# Mutating a minibinder against an HNH homing endonuclease

The target is an HNH homing endonuclease, a DNA-cutting enzyme, though this sequence may cover only one domain.

Target sequence: MIETWKPIPNYEDKYEISDLGNIRSITRQARTKGNSTRTIQGKLLKQQINHRGYSIIGLSTGKSVKTFTVHQLVGLAFIPNFIKGTQLNHIDGNKQNNALTNLESSDSSHNQLHAVRTGLKTKSGKSRFNNVTFVKNPRAKKKWAASIRHAGKSSYGWKTFDTEEQAAKHVDKLLDSIGDTERNRNFP

Starting 64-residue minibinder: DDFDFDFSELGIDFGEFDFGLDGFSDLLSELPSRRARRSAWRFFADFFDLDEDSEFYAVYRRLR

In silico complex, binder last:
């Protein structure tokens, strides 16, 4: 049947997604050096698979990059009143089949509340501080990475630091910046 | 054996990547060589559909 394409919310000037889960950039104008413009031809974008088996895609604006799971983008574009982060299940169990017809909403609001209520705050296994990990690359100049989970992102506010303590302070700053009063601070 | 850039050594889950120019600058600054930074740029440009007019390319070029 005919594949239907819609603009991706917040990326309407660059990207579209289809009801089969395909993603493309659109043909568009862009500024070049010297204030002229050029035409950027649209193309079908390659997708990757994350370590949990979900299809992912990287989208960009002029100053930011962000990775999305493809099934969430299908939900955002095609499901009326879709709330970002609503769980979508793959009906056939194939996490790479992101056709709209293979996706169903989970009635999982109490399940999400249950997970939050049980308080699964996990410390990084590589540091005495929450959300601080050791950068294993022996040639890396800054050895300590900090990030937090926020709004479905596991690497929100990612940054590296010279010391474990600096990274730990950044974690607390990130938590403060999003108004999180429930997660433990590294420096109460 | 295809080339595979292992972001686990940088403490990043690339599957949930979300940052701006500062984060990219920090990432490139962690890499040990000009060759490694070029490989990272090529991966980033392909994955995020970036070109040489991108502000991310300007960061790469400054740090390469």
């Amino acid at each position: 049947m005919i594949e239907t394409w819609k603009p991706i919310p917040n990326y309407e000037d660059k990207y579209e997604i289809s009801d089969l889960g395909n993603i493309r950039s659109i043909t568009r104008q862009a500024r070049t050096k010297g204030n002229s413009t050029r035409t950027i031809q649209g193309k079908l974008l390659k997708q990757q698979i994350n370590h949990r088996g979900y299809s992912i895609i990287g989208l960009s604006t002029g100053k930011s990059v962000k990775t999305f799971t493809v099934h969430q983008l299908v939900g955002l574009a095609f499901i009326p009143n879709f709330i970002k982060g609503t769980q979508l299940n793959h009906i056939d169990g194939n996490k790479q089949n992101n056709a709209l017809t293979n996706l169903e909403s989970s009635d999982s609001s109490h399940n999400q509340l249950h997970a939050v209520r049980t308080g699964l705050k996990t410390k990084s296994g590589k540091s005495r501080f929450n959300n601080v990990t050791f950068v294993k690359n022996p040639r890396a100049k800054k050895k300590w990475a900090a990030s937090i989970r926020h709004a479905g992102k596991s690497s929100y506010g990612w940054k590296t630091f010279d010391t474990e303590e600096q990274a730990a302070k950044h974690v607390d700053k990130l938590l403060d910046s999003i108004g999180d009063t429930e997660r433990n601070r590294n420096f109460p | 054996d295809d080339f595979d850039f292992d972001f686990s050594e940088l403490g990043i889950d690339f599957g949930e990547f979300d940052f701006g120019l500062d984060g990219f600058s920090d990432l490139l600054s962690e890499l040990p060589s000009r060759r490694a930074r070029r490989s990272a740029w090529r991966f980033f440009a392909d994955f995020f559909d970036l070109d040489e007019d991108s502000e991310f390319y300007a960061v790469y070029r400054r740090l390469r």

The site centres on target strands carrying Q48, I56, G58 and S64 to T67, with basic R38, K43 and K63 around them. The starting binder also reaches target residues between K136 and T160. Every structure here is a prediction, and every binding outcome is inferred from those models, with nothing measured.

## 1. F44W

With F44W in the binder's second helix, computed binding goes down. F44 only grazes target V65, and the tryptophan design cannot be placed reliably on the target. The larger ring may not fit, so the starting design remains the current lead.

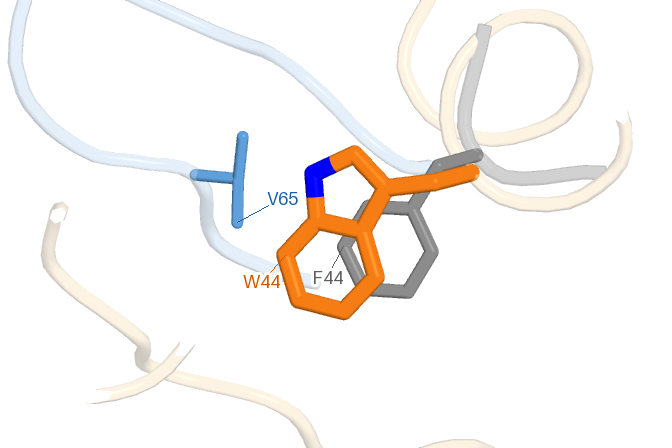
F44W near target V65, with the old side chain gray, the new one orange and target residues blue. In every panel, a dashed line is a polar contact in that particular model; a bond that most other predictions lack is treated as absent in the text.

## 2. F17I+F48Y+E55S

Predicted affinity decreases with F17I+F48Y+E55S. In the current lead, loop residue F17 pairs its backbone with target T67, and E55 in the third helix rests against target K63. F48, in the second helix, covers target G58, V65 and K66. The mutant has no dependable pose, and no single mutation can be blamed.

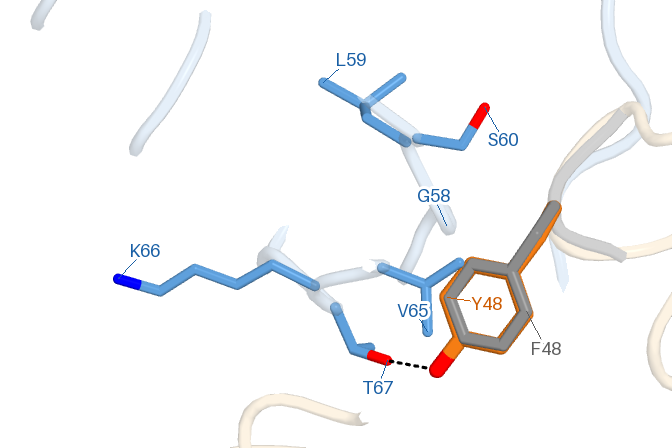
F48Y among target G58, S60, V65 and K66.

## 3. F47Y

F47Y, in the second helix, sends computed binding down. F47 lies against target Q48, I56, G58 and T67, whereas the tyrosine design has no convincing placement. The added hydroxyl may be hard to accommodate there without a hydrogen-bond partner.

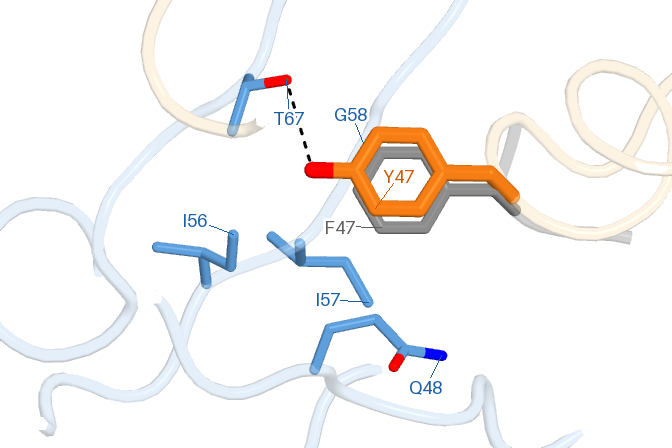
F47Y with target Q48, I56, I57, G58 and T67.

## 4. E16D

The loop mutation E16D leaves predicted affinity about the same. E16 touches target K153 and S154 and hydrogen-bonds to the S154 backbone. The shorter D16 still bonds to S154 and adds a backbone hydrogen bond to target S155. It looks like an even trade, and E16 stays.

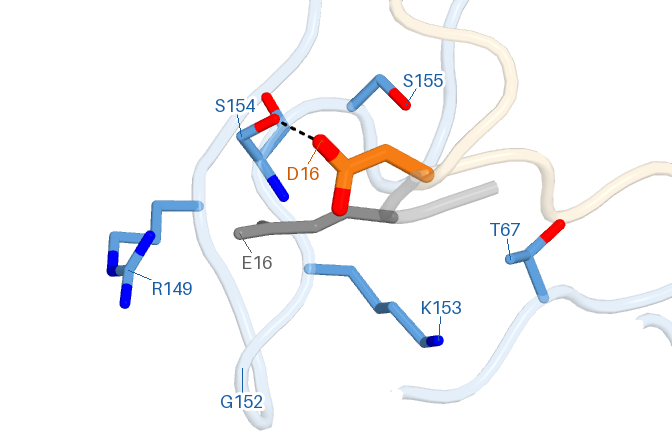
E16D beside target K153, S154 and S155.

## 5. F47Q

Computed binding goes down sharply with F47Q. A flexible, polar amide replaces the ring that sits against target I56 and G58, and no reliable pose emerges. In this sequence, the ring's packing probably helps seat the binder.

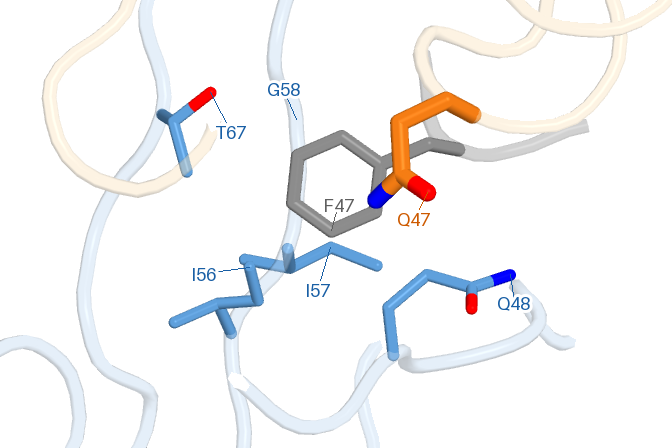
F47Q with target Q48, I56, I57, G58 and T67.

## 6. P32E

P32E, in the loop after the first helix, decreases predicted affinity. Proline leans on target R139, while glutamate finds no lasting partner despite its complementary charge. Binder F47 gains contact with target I57, but losing the proline's packing or rigidity may cost more.

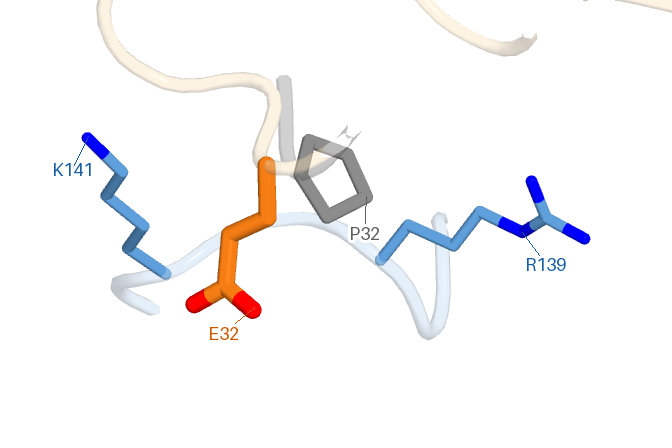
P32E near target R139 and K141, with the old binder overlaid on the new pose.

## 7. G20S

When the binder's strand takes G20S, computed binding goes down. Glycine just brushes target K63 and S64, and serine leaves the binder's placement uncertain. This spot may need glycine's small size or backbone freedom.

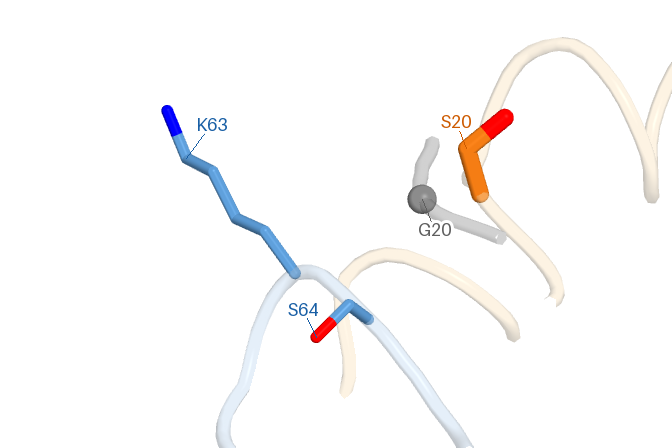
G20S next to target K63 and S64.

## 8. F17I

Predicted affinity increases with F17I alone. Isoleucine keeps the backbone hydrogen bond to target T67 and adds packing against target V65 as the pose shifts. A beta-branched side chain favors an extended backbone, which plausibly suits pairing with a target strand.

This becomes the current lead. It also suggests that the loss in design 2 involves F48Y, E55S or both.

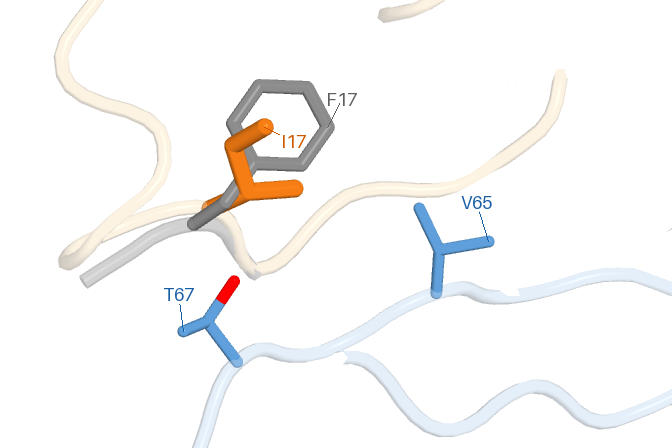
F17I alongside target V65 and T67.

## 9. F47R

F47R on the new lead brings a large decrease in predicted affinity. Phenylalanine spans target Q48, I56, I57, G58 and T67. Arginine touches and hydrogen-bonds to Q48 alone, and the binder moves. In this background, the polar bond apparently cannot make up for the lost packing.

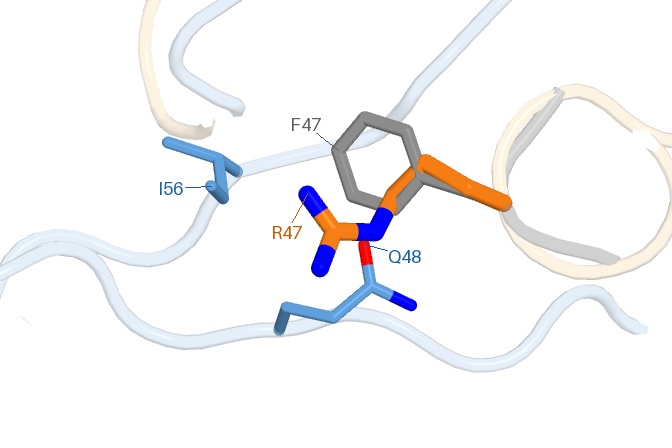
F47R near target Q48 and I56, with the old binder superimposed on the new pose.

## 10. F14K+E16R+F47Q

With F14K+E16R+F47Q, computed binding goes far down. In the binder's loop, K14 loses the backbone hydrogen bond to target T67, and R16 makes only glancing contact, as E16 does in the current lead. Q47 merely skims target L45, K46 and Q48.

The pose shifts, rearranging the hydrogen bonds at T67 and breaking binder D18's salt bridge to target K66. F47Q is a likely contributor given design 5, though the added positive charges may also matter.

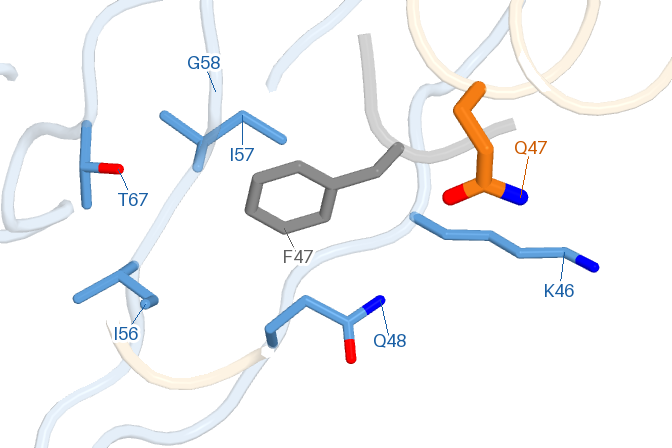
F47Q among target K46, Q48, I56, G58 and T67.

## 11. L50A

Predicted affinity decreases with L50A, in the loop after the second helix. Leucine only lightly touches target S60, and alanine has no stable contact in the altered pose. So faint a contact explains little, although leucine may help shape the loop.

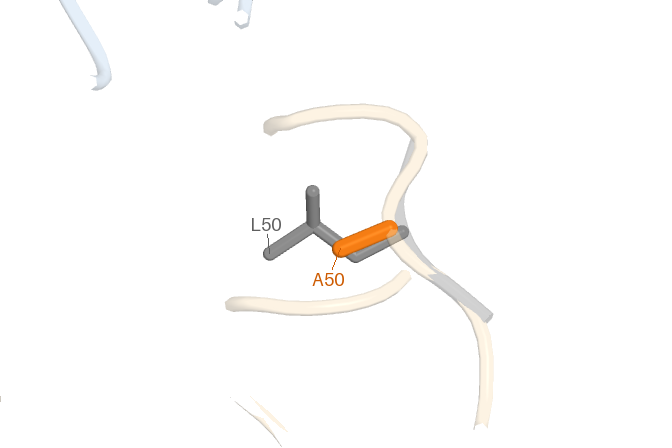
L50A, with the old binder overlaid on the new pose.

## 12. G15L

G15L, in the loop before the binder's strand, takes computed binding down. Glycine sits at the edge of target I56 and T67, while leucine meets target N50 with the binder repositioned. The added bulk may disturb the loop's approach to the target strand.

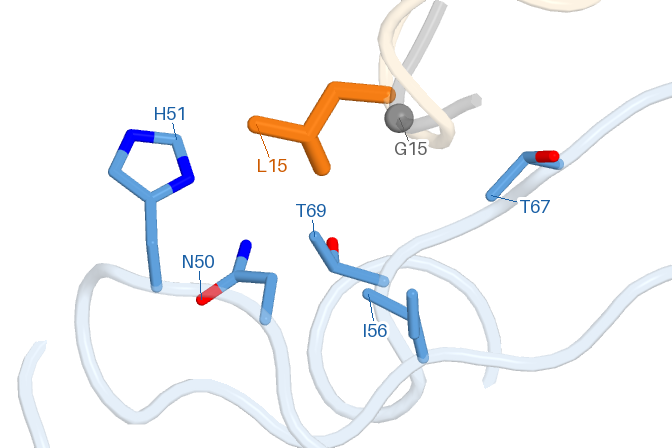
G15L near target N50, I56 and T67, with the old binder laid over the new pose.

## 13. D46E

Computed binding holds about level with D46E in the second helix. Aspartate has no regular partner, and the longer glutamate reaches target K46 to form a salt bridge. Such bridges often yield little when water competes for the charges. The mutation is not kept.

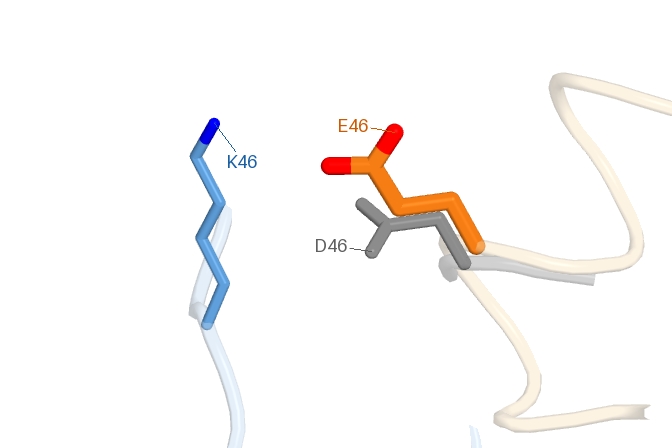
D46E and target K46.

## 14. D18Y+E55Y+F56Q

For D18Y+E55Y+F56Q, predicted affinity decreases. On the binder's strand, Y18 still touches target K66 but loses the salt bridge. In the third helix, Y55 keeps contact with target K63 and adds G62. Q56 trades the ring's packing on target K63, S64 and V65 for hydrogen bonds to the G62 and K63 backbone.

The pose also changes, and binder F44 leaves target V65. Lost charge pairing and lost nonpolar contact are both plausible causes, but this design cannot separate them.

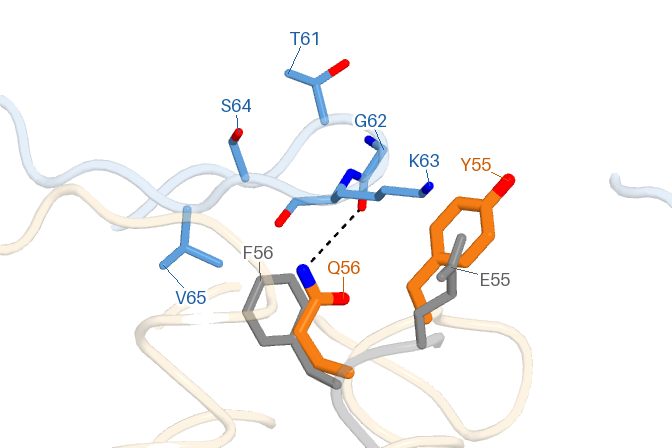
F56Q and E55Y beside target T61 through V65.

## 15. F19M+D46E+F47R

Computed binding goes up with F19M+D46E+F47R. On the strand, M19 retains backbone pairing with target V65 but gives up F19's packing there. E46, like D46, has no steady partner, and R47 narrows F47's broad contact to target Q48. The binder settles differently, bringing its L50 against V65.

All three mutations enter the current lead. F47R alone is strongly unfavorable and D46E alone is neutral, so the effect of a mutation here evidently depends on its companions. Flexible M19 might permit a pose that accommodates arginine, but F19M is not tested alone.

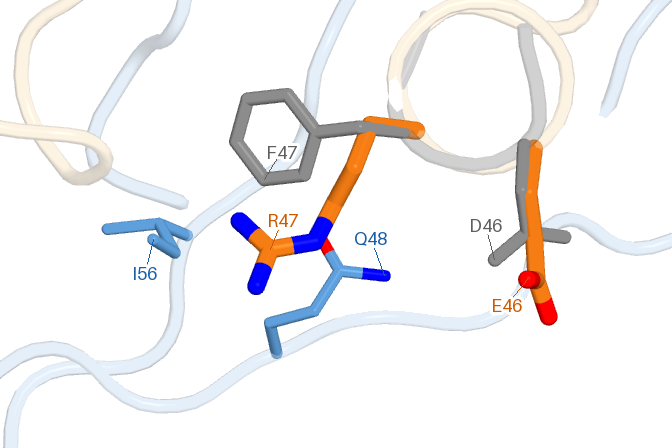
F47R and D46E with target Q48 and I56, the old binder superimposed on the new pose.

## 16. D4G

D4G leaves predicted affinity essentially unchanged. Neither residue in this N-terminal loop engages the target consistently, which fits the result. The current lead keeps D4.

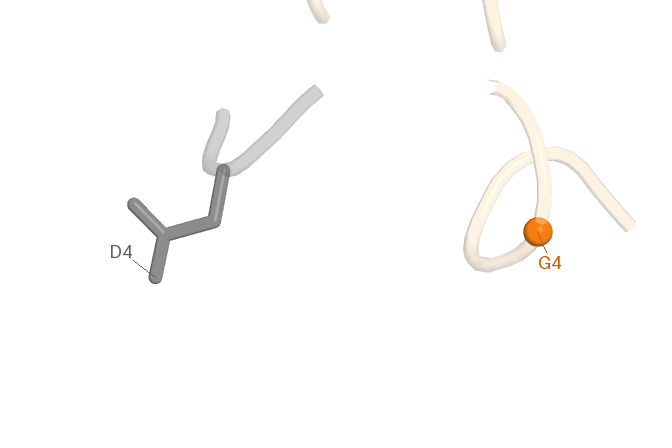
D4G, with the old binder laid over the new pose.

## 17. F14V

The loop mutation F14V increases predicted affinity. Both residues only graze target T67, but binder I17 gains a further backbone hydrogen bond to it. The smaller valine may act indirectly, letting the loop lie better along the target strand. This design becomes the current lead.

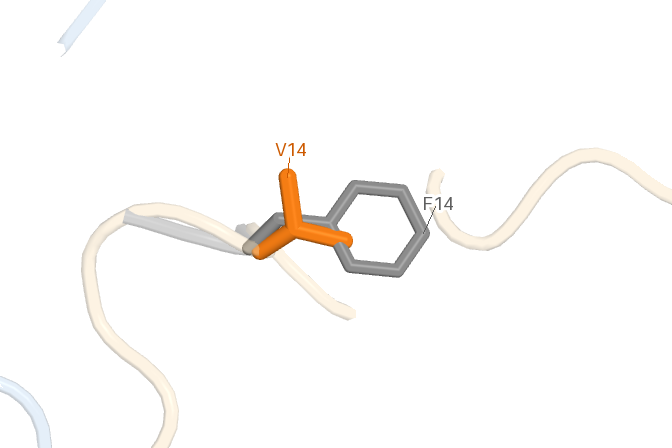
A close-up of F14V in the binder.

## 18. G15N+A36E+F43T

G15N+A36E+F43T drives computed binding down steeply. Loop residue N15 presses on target I56, which glycine only brushes. In the second helix, E36 gains a faint touch on target N137, while position 43 has no steady target contact before or after.

Binder E9 gains backbone pairing with N137, but I17 loses its added bond to target T67 and R47 loses a hydrogen bond to target Q48. Crowding at position 15 or a destabilized helix could be responsible. None of these mutations is kept.

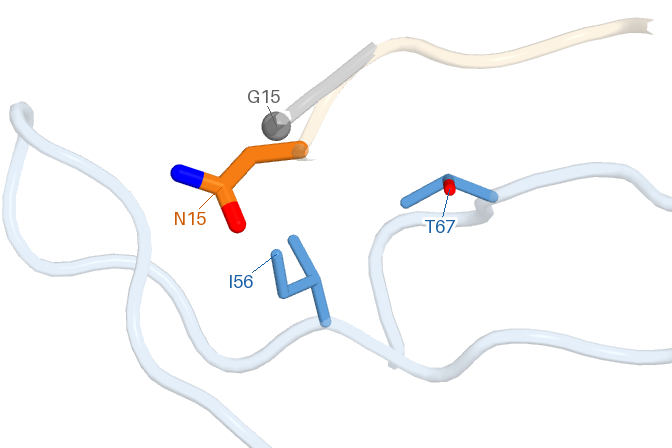
G15N near target I56 and T67, with the old binder overlaid on the new pose.

## The final design and what this target wants

The best design overall is design 17, carrying F14V+F17I+F19M+D46E+F47R. Its predicted affinity is far above the start's, and its interface is modelled with confidence.

Final sequence: DDFDFDFSELGIDVGEIDMGLDGFSDLLSELPSRRARRSAWRFFAERFDLDEDSEFYAVYRRLR

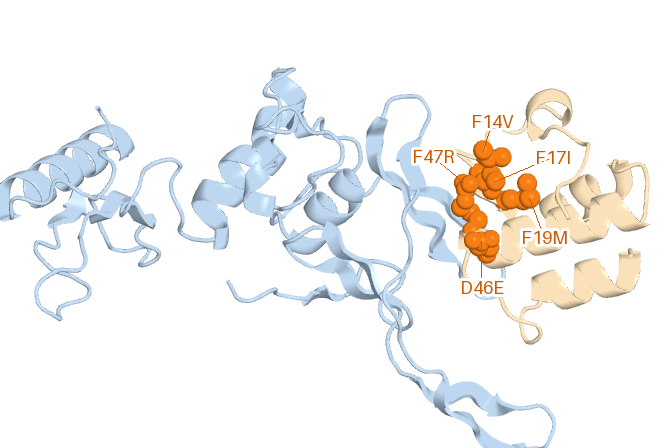
The final complex, with the target pale blue, the binder pale orange and side chains that differ from the start as orange spheres.

The predictions favor a binder that runs an extended segment along the target's strand, with I17, M19 and L21 pairing backbone to backbone with target T67, V65 and K63. Beta-branched residues do better than phenylalanine at binder positions 14 and 17, and glycine beats the replacements tried at 15 and 20.

Nonpolar side chains gather around target V65, supplied by binder F44, F48, L50 and F56. Acidic ones meet the surrounding positive charges: binder D18 pairs with target K66, D49 with K43, and D51 and D53 with R38. Most of these roles rest on modelled contacts, without a single mutation to test them.

Binder position 47 depends on context. Phenylalanine beats every lone substitution tried, and arginine facing target Q48 is favored only together with M19 and E46. The predictions argue against changing 47 in isolation, enlarging F44 to tryptophan, trimming L50 to alanine or replacing P32 with glutamate. They also caution against judging a mutation by a new contact, since several designs gain one while computed binding stays level or goes down.